Redesigning a minibinder for the exodeoxyribonuclease 7 small subunit

The starting design is a 91-residue minibinder that lays its third helix along the helices of its target, the bacterial exodeoxyribonuclease 7 small subunit. All structures and binding effects here are computed, not measured.

Target: MKTEFLNGKEENMAKEKKIGLEELLKSEDPAKLMSGIKFENGMHLLEELVAQVEEGGLDLEKAMMSYERGIVVLDHLREVLSRAEQKLQVVQSDASGR

Starting binder: STLERVRRRLERLEEELEEDRERVEESEAEGAEEALEGIEEALEGVDELMEWIDENIDNPSGPRGRIFAVETRLQANHLDTRSALVLALVQ

The two are predicted to dock like this:
């Protein structure tokens, strides 16, 4: 990705918000950072985080911080899913003869 | 499956914690009492996570199933980390 010349022309790319693992771990407010992140992108981010901690080699302080950041991502994913499920419930309720 | 692998990992962690408890119970080192409390808490965490897995092992698909599987992996790793931290207090 970094080897492509056009990689820095963000103006021409889709406007889907994406963040990387380094950005997540360095953020002072990870909950705010997750705002606007779509389910699949957040899911991929969480899977990367978990894979990194499973590899080992992190000192205990970094492993604890990674856990805390993972919880923040999990909370975001649950919120996204809950909103989608609420929309589905409204559709099903309308179909039940109301 | 992923949940079965995590469950086996937790069983191994449980065995290790039980062995650690026996060593610390025989220790007169400073921090032994605090470490024993930490070991007991970790064993409770292992039991709770294994119960959570067993209650949900038949919910494998969809977005909630994906969240459940990755959360379980994160929690198991967290128990490993806490256990290592607690044992470092005695050594």
């Amino acid at each position: 990705m970094k080897t492509e010349f056009l990689n820095g022309k963000e103006e021409n790319m889709a406007k889907e918000k994406k963040i990387g693992l380094e950005e997540l771990l360095k953020s002072e407010d990870p909950a705010k950072l997750m705002s606007g992140i779509k389910f699949e992108n957040g899911m991929h981010l969480l899977e990367e985080l978990v894979a990194q901690v499973e590899e080992g080699g992190l000192d205990l302080e970094k492993a604890m911080m990674s856990y805390e950041r993972g919880i923040v991502v999990l909370d975001h994913l649950r919120e996204v899913l809950s909103r989608a499920e609420q929309k589905l419930q409204v559709v099903q309720s309308d179909a039940s003869g109301r | 499956s992923t949940l079965e692998r995590v469950r086996r990992r937790l069983e191994r962690l449980e065995e290790e914690l039980e062995e650690d408890r026996e060593r610390v119970e025989e220790s007169e080192a400073e921090g032994a009492e605090e470490a024993l409390e930490g070991i007991e808490e970790a064993l409770e965490g292992v039991d709770e996570l294994m119960e959570w897995i067993d209650e949900n092992i038949d919910n494998p698909s969809g977005p909630r199933g994906r969240i459940f599987a990755v959360e379980t992996r994160l929690q198991a790793n967290h128990l490993d980390t806490r256990s290592a931290l607690v044992l470092a207090l005695v050594q």

At one end of this helix, P63 and I67 rest on target F39. In the middle, V70 and L74 meet target V50, and at the far end L85 reaches target L60. Salt bridges link R64, R66, E71 and R73 to target E85, E40, R78 and E54, respectively.

Residues belong to the binder unless marked as the target's. Each trial applies swaps to the best design so far, called the reference.

1. What does R66S+E71R+L74V do to the starting design? Predicted binding is greatly reduced. No reliable pose emerges, so only the old contacts offer clues: R66 and E71 can no longer form their salt bridges, and the new arginine may repel target R78. Valine also offers less surface to target V50 and Y67.

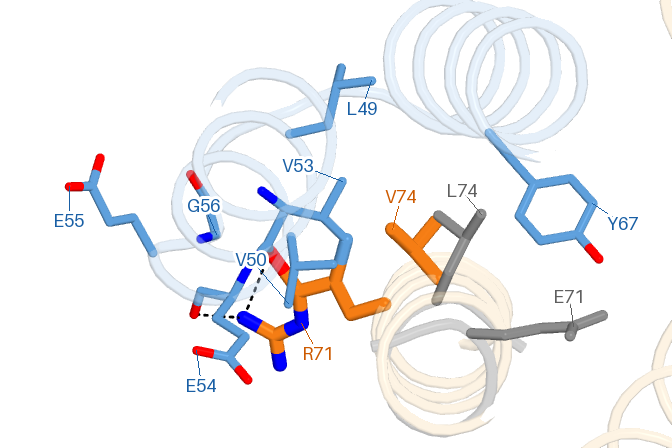
L74V and E71R near target V50 and Y67, with old side chains gray, new ones orange and target residues blue. Throughout, dashed lines are the polar contacts of just the one model drawn; the description keeps to bonds found in a majority of the models.

2. How does R73F+N77K fare? It is predicted to bind much more weakly, and its placement is uncertain. Phenylalanine cannot replace the salt bridge to target E54, and lysine may be too long to copy N77's hydrogen bond to the backbone of target V53.

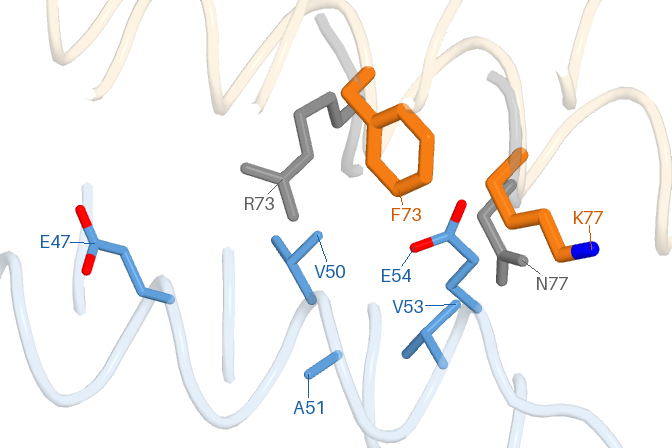
R73F and N77K beside target V50, V53 and E54.

3. What comes of R64E+D80K+T81N? Predicted binding is about the same, and the reference stays. E64 still leans on target L81 but now faces a like charge in target E85, suggesting that the old salt bridge is dispensable. N81 trades target A63 and M64 for target L60, while position 80 makes no lasting contact.

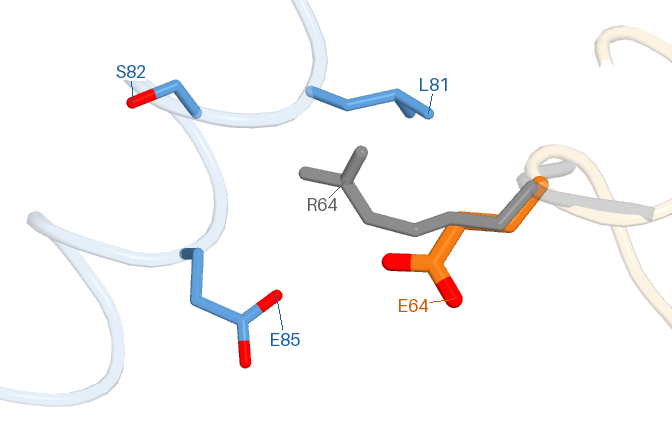
R64E beside target L81, S82 and E85.

4. Does L74A+A84E help or hurt? It is expected to help, and it becomes the reference. Alanine only grazes target V50 and Y67, where leucine packed, but the longer E84 settles against target L60. N77 also gains a hydrogen bond to the backbone of target V50. These gains may outweigh the lost packing, though neither swap can be credited alone.

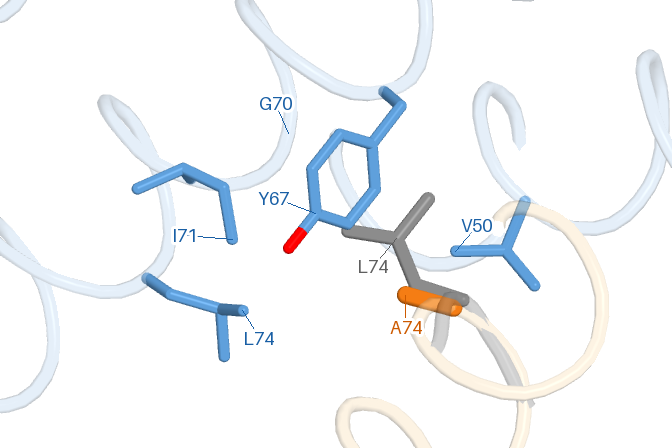
L74A facing target V50, Y67 and G70.

5. What happens with R64I+A74L? Predicted binding is sharply reduced. Leucine recovers its packing and R66 gains a salt bridge to target E47, but I64 scarcely reaches target L81 and cannot pair with target E85. N77 loses its backbone hydrogen bond, and R82 leaves target M64. The cost may be spread along the helix.

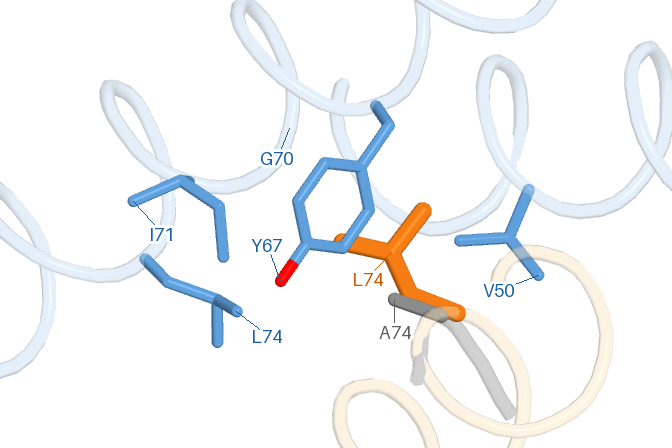
A74L facing target V50, Y67 and G70.

6. What is the effect of I67L+V70W+N77Y? These swaps are expected to hurt badly. L67 keeps target F39 and L77, W70 hydrogen-bonds to the backbone of target L46, and Y77 exchanges asparagine's backbone bond for one to target E54. The contacts look reasonable and do not explain the loss.

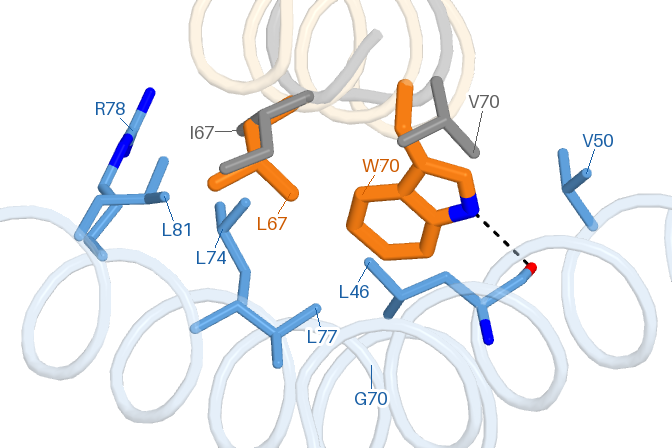
I67L and V70W among target L46, V50, L74 and L77.

7. How does the aromatic set N77W+H78Y+E84Y do? It is predicted to bind far more weakly. W77 bonds to the backbone of target V53, and Y78 keeps histidine's partners, target M64 and Y67. However, Y84 lets go of target L60, and T81 and R82 lose target M64. The larger rings may keep this end from seating.

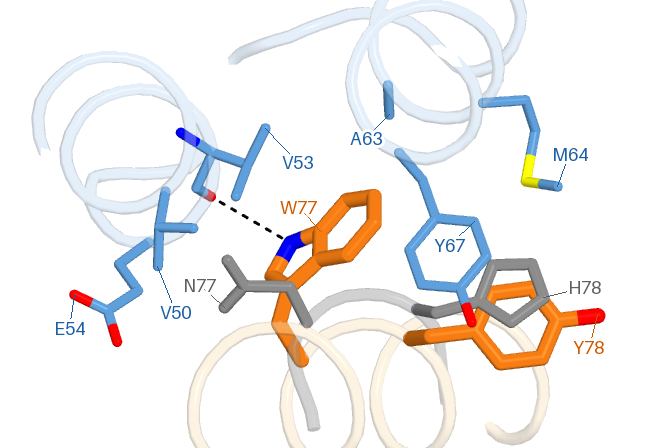
N77W and H78Y near target V53, M64 and Y67.

8. What about R64I+L85M? Predicted binding is greatly reduced, with no dependable pose to inspect. In the reference, R64 holds target L81 and E85 while L85 covers target L60, so the swaps may disturb both ends of the interface.

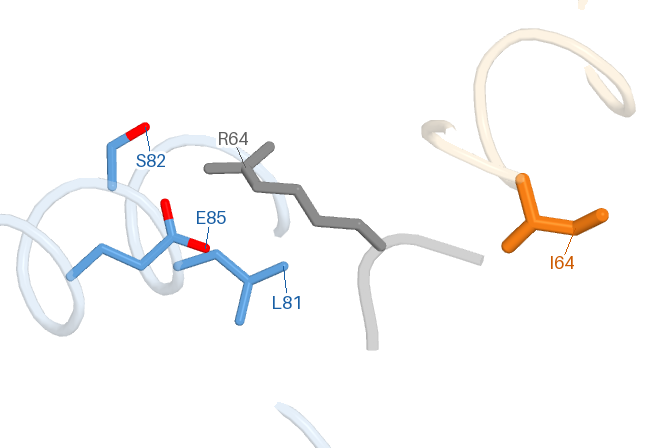
R64I laid onto the earlier design's pose, near target L81, S82 and E85.

9. Where does M50I+A74L lead? The design is predicted to bind more weakly. Position 50, in the second helix, has no steady hold on the target before or after. L74 packs against target V50, Y67 and G70, but I67 loses target L81 and N77 loses its backbone bond, perhaps reflecting altered seating.

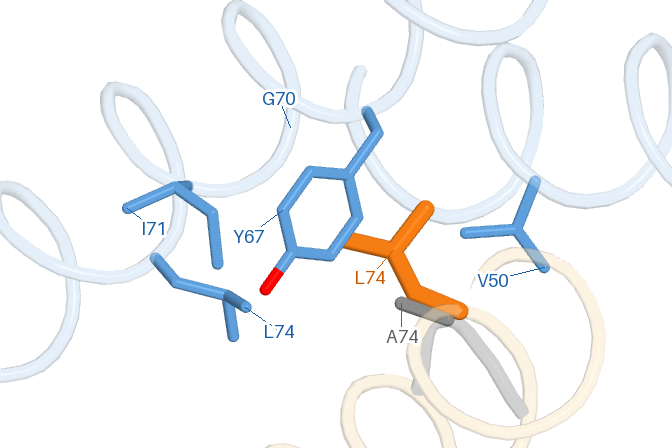
A74L near target V50, Y67 and G70.

10. And what of E28D+A42N+A74L? Predicted binding is improved, making this the reference. Neither D28 in a loop nor N42 in the second helix engages the target. This time leucine also reaches target I71, and N77 keeps its bond. Set beside trials 5 and 9, this suggests that the accompanying swaps matter, even away from the interface.

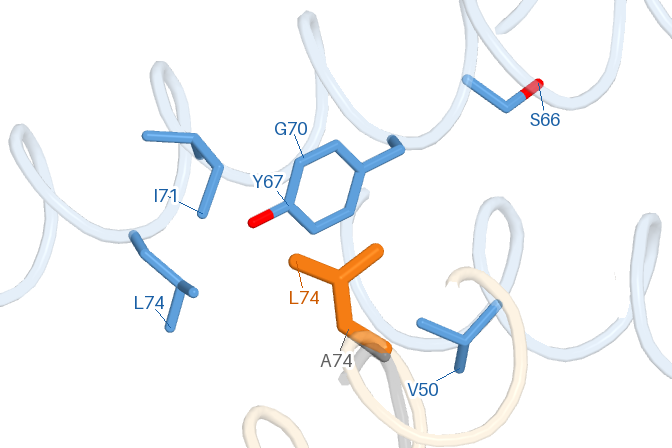
A74L among target V50, Y67, G70 and I71.

11. What follows from R66H+N77Y+H78V? The combination is expected to hurt a great deal. H66 loses the salt bridge to target E40, Y77 loses the backbone bond, and V78 falls short of target M64. Q75 also parts from target Y67. Tyrosine's added packing apparently cannot make up for these losses.

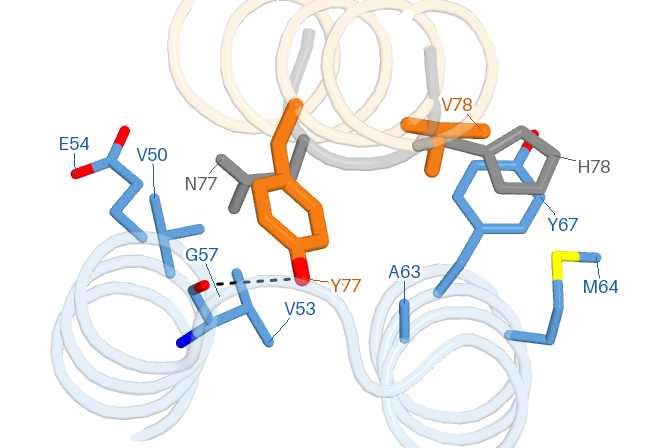
N77Y and H78V near target V53, E54, M64 and Y67.

12. How does R12A+W52E compare? Predicted binding is essentially unchanged, so the reference stands. Neither position holds the target directly. Elsewhere, I67 and R73 gain packing, while L74 loses target I71 and N77 loses its backbone bond, a hint that this bond alone is not decisive.

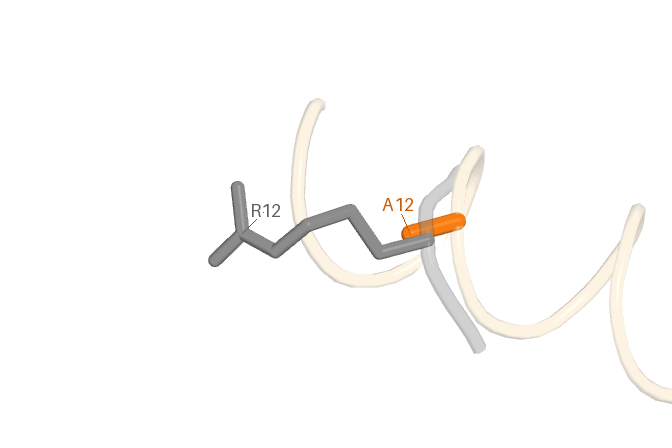
R12A, with no target residue close enough to draw.

13. What does E71D+R73E+L74F bring? The design is predicted to bind much more weakly. D71 preserves the salt bridge to target R78, but E73 puts a negative charge beside target E54, and F74 spreads onto target S66. Repulsion or crowding could explain why the pose shifts and V70, Q75 and E84 lose packing.

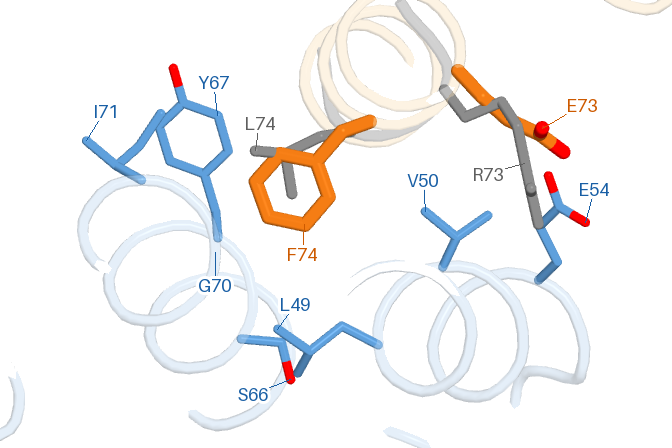
L74F and R73E near target V50, E54, S66 and Y67.

14. How does the polar pair L74S+L85E perform? Predicted binding is strongly reduced. The binder shifts, and neither new side chain keeps steady contact. Serine and glutamate are probably poor substitutes on the nonpolar surfaces that the leucines covered, around target V50, Y67 and L60.

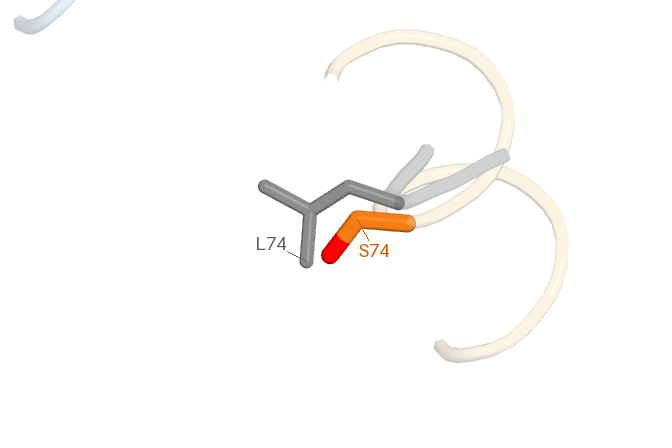
L74S, with the old binder laid onto the new pose and no target residue near enough to draw.

15. What results from E26A+G31A+L74V? It is predicted to bind more tightly and becomes the reference. V74 keeps target V50 and Y67 and trades target G70 and I71 for target L74, while Q75 loses its hold on target Y67. The alanines make no steady target contact but might stabilize the binder's fold. Valine's presence here suggests that trial 1 suffered from its other swaps or its different background.

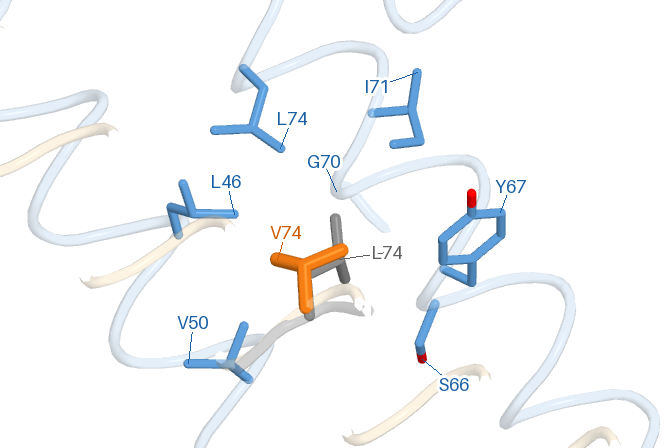
L74V among target V50, Y67 and L74.

16. Does R73K+Q75F+N77I help or hurt? It is expected to hurt severely. All three new side chains find packing, but the salt bridge to target E54 and N77's backbone bond disappear, and V70 and V74 slip off target V50. Extra nonpolar surface seems a poor exchange for that arrangement.

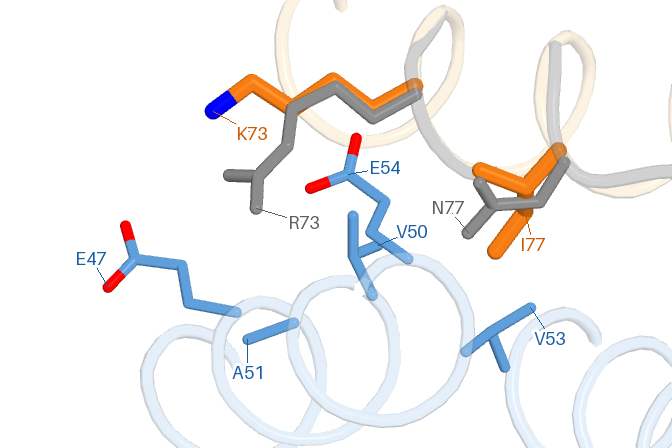
N77I and R73K beside target V50, V53 and E54.

17. What does V70Y+E84M do? Predicted binding is about level, and the reference is kept. Y70 adds packing on target M43 and a hydrogen bond to target E47, and M84 rests on target L60 as glutamate did. V74 loses target V50, which may offset the gains.

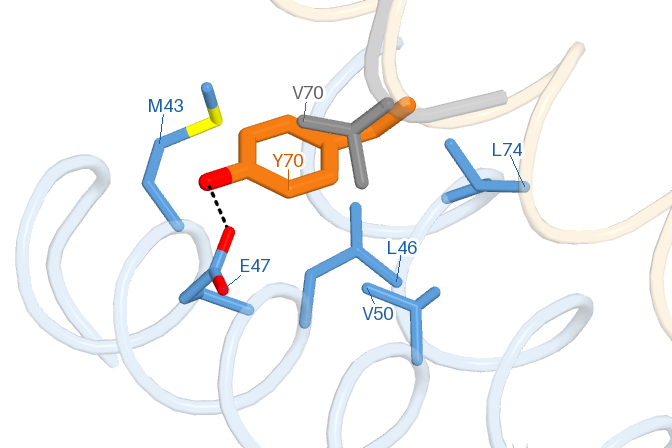
V70Y among target M43, L46, E47 and V50.

The best design comes from trial 15 and is predicted to bind far more tightly than the start. It carries E26A+E28D+G31A+A42N+L74V+A84E.

Final binder: STLERVRRRLERLEEELEEDRERVEASDAEAAEEALEGIEENLEGVDELMEWIDENIDNPSGPRGRIFAVETRVQANHLDTRSELVLALVQ

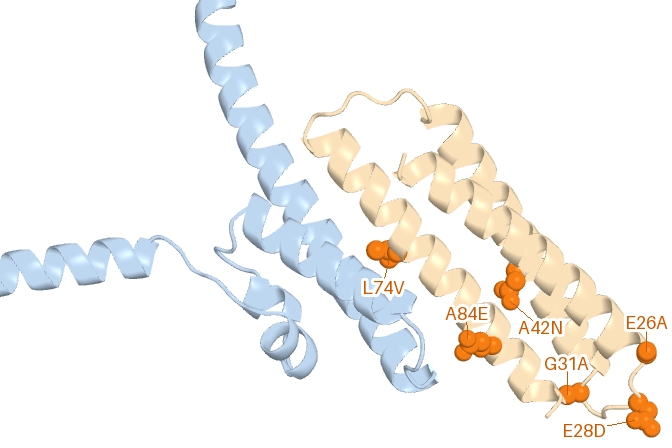
The final complex, with the target pale blue, the binder pale orange and side chains that differ from the start as orange spheres.

For this target, the predictions favor a helix with a nonpolar stripe flanked by charges. P63 and I67 cover target F39 and L81, V70 and V74 meet target V50, H78 and T81 lie on target M64, and E84 and L85 share target L60. Position 74 seems to suit a small or medium nonpolar side chain: alanine, leucine and valine each appear in improved designs, whereas serine and phenylalanine appear only alongside large predicted losses.

Along the flanks, the predictions favor arginines at 66 and 73 opposite target E40 and E54, and glutamate at 71 opposite target R78. R9 from the first helix also pairs with target E54. Asparagine looks worth keeping at 77, since every trial replacing it with something larger is predicted to bind far more weakly. The predictions also argue against isoleucine at 64, replacing H78 or L85, and adding several bulky rings together. Because swaps always come in groups, each of these preferences remains an inference.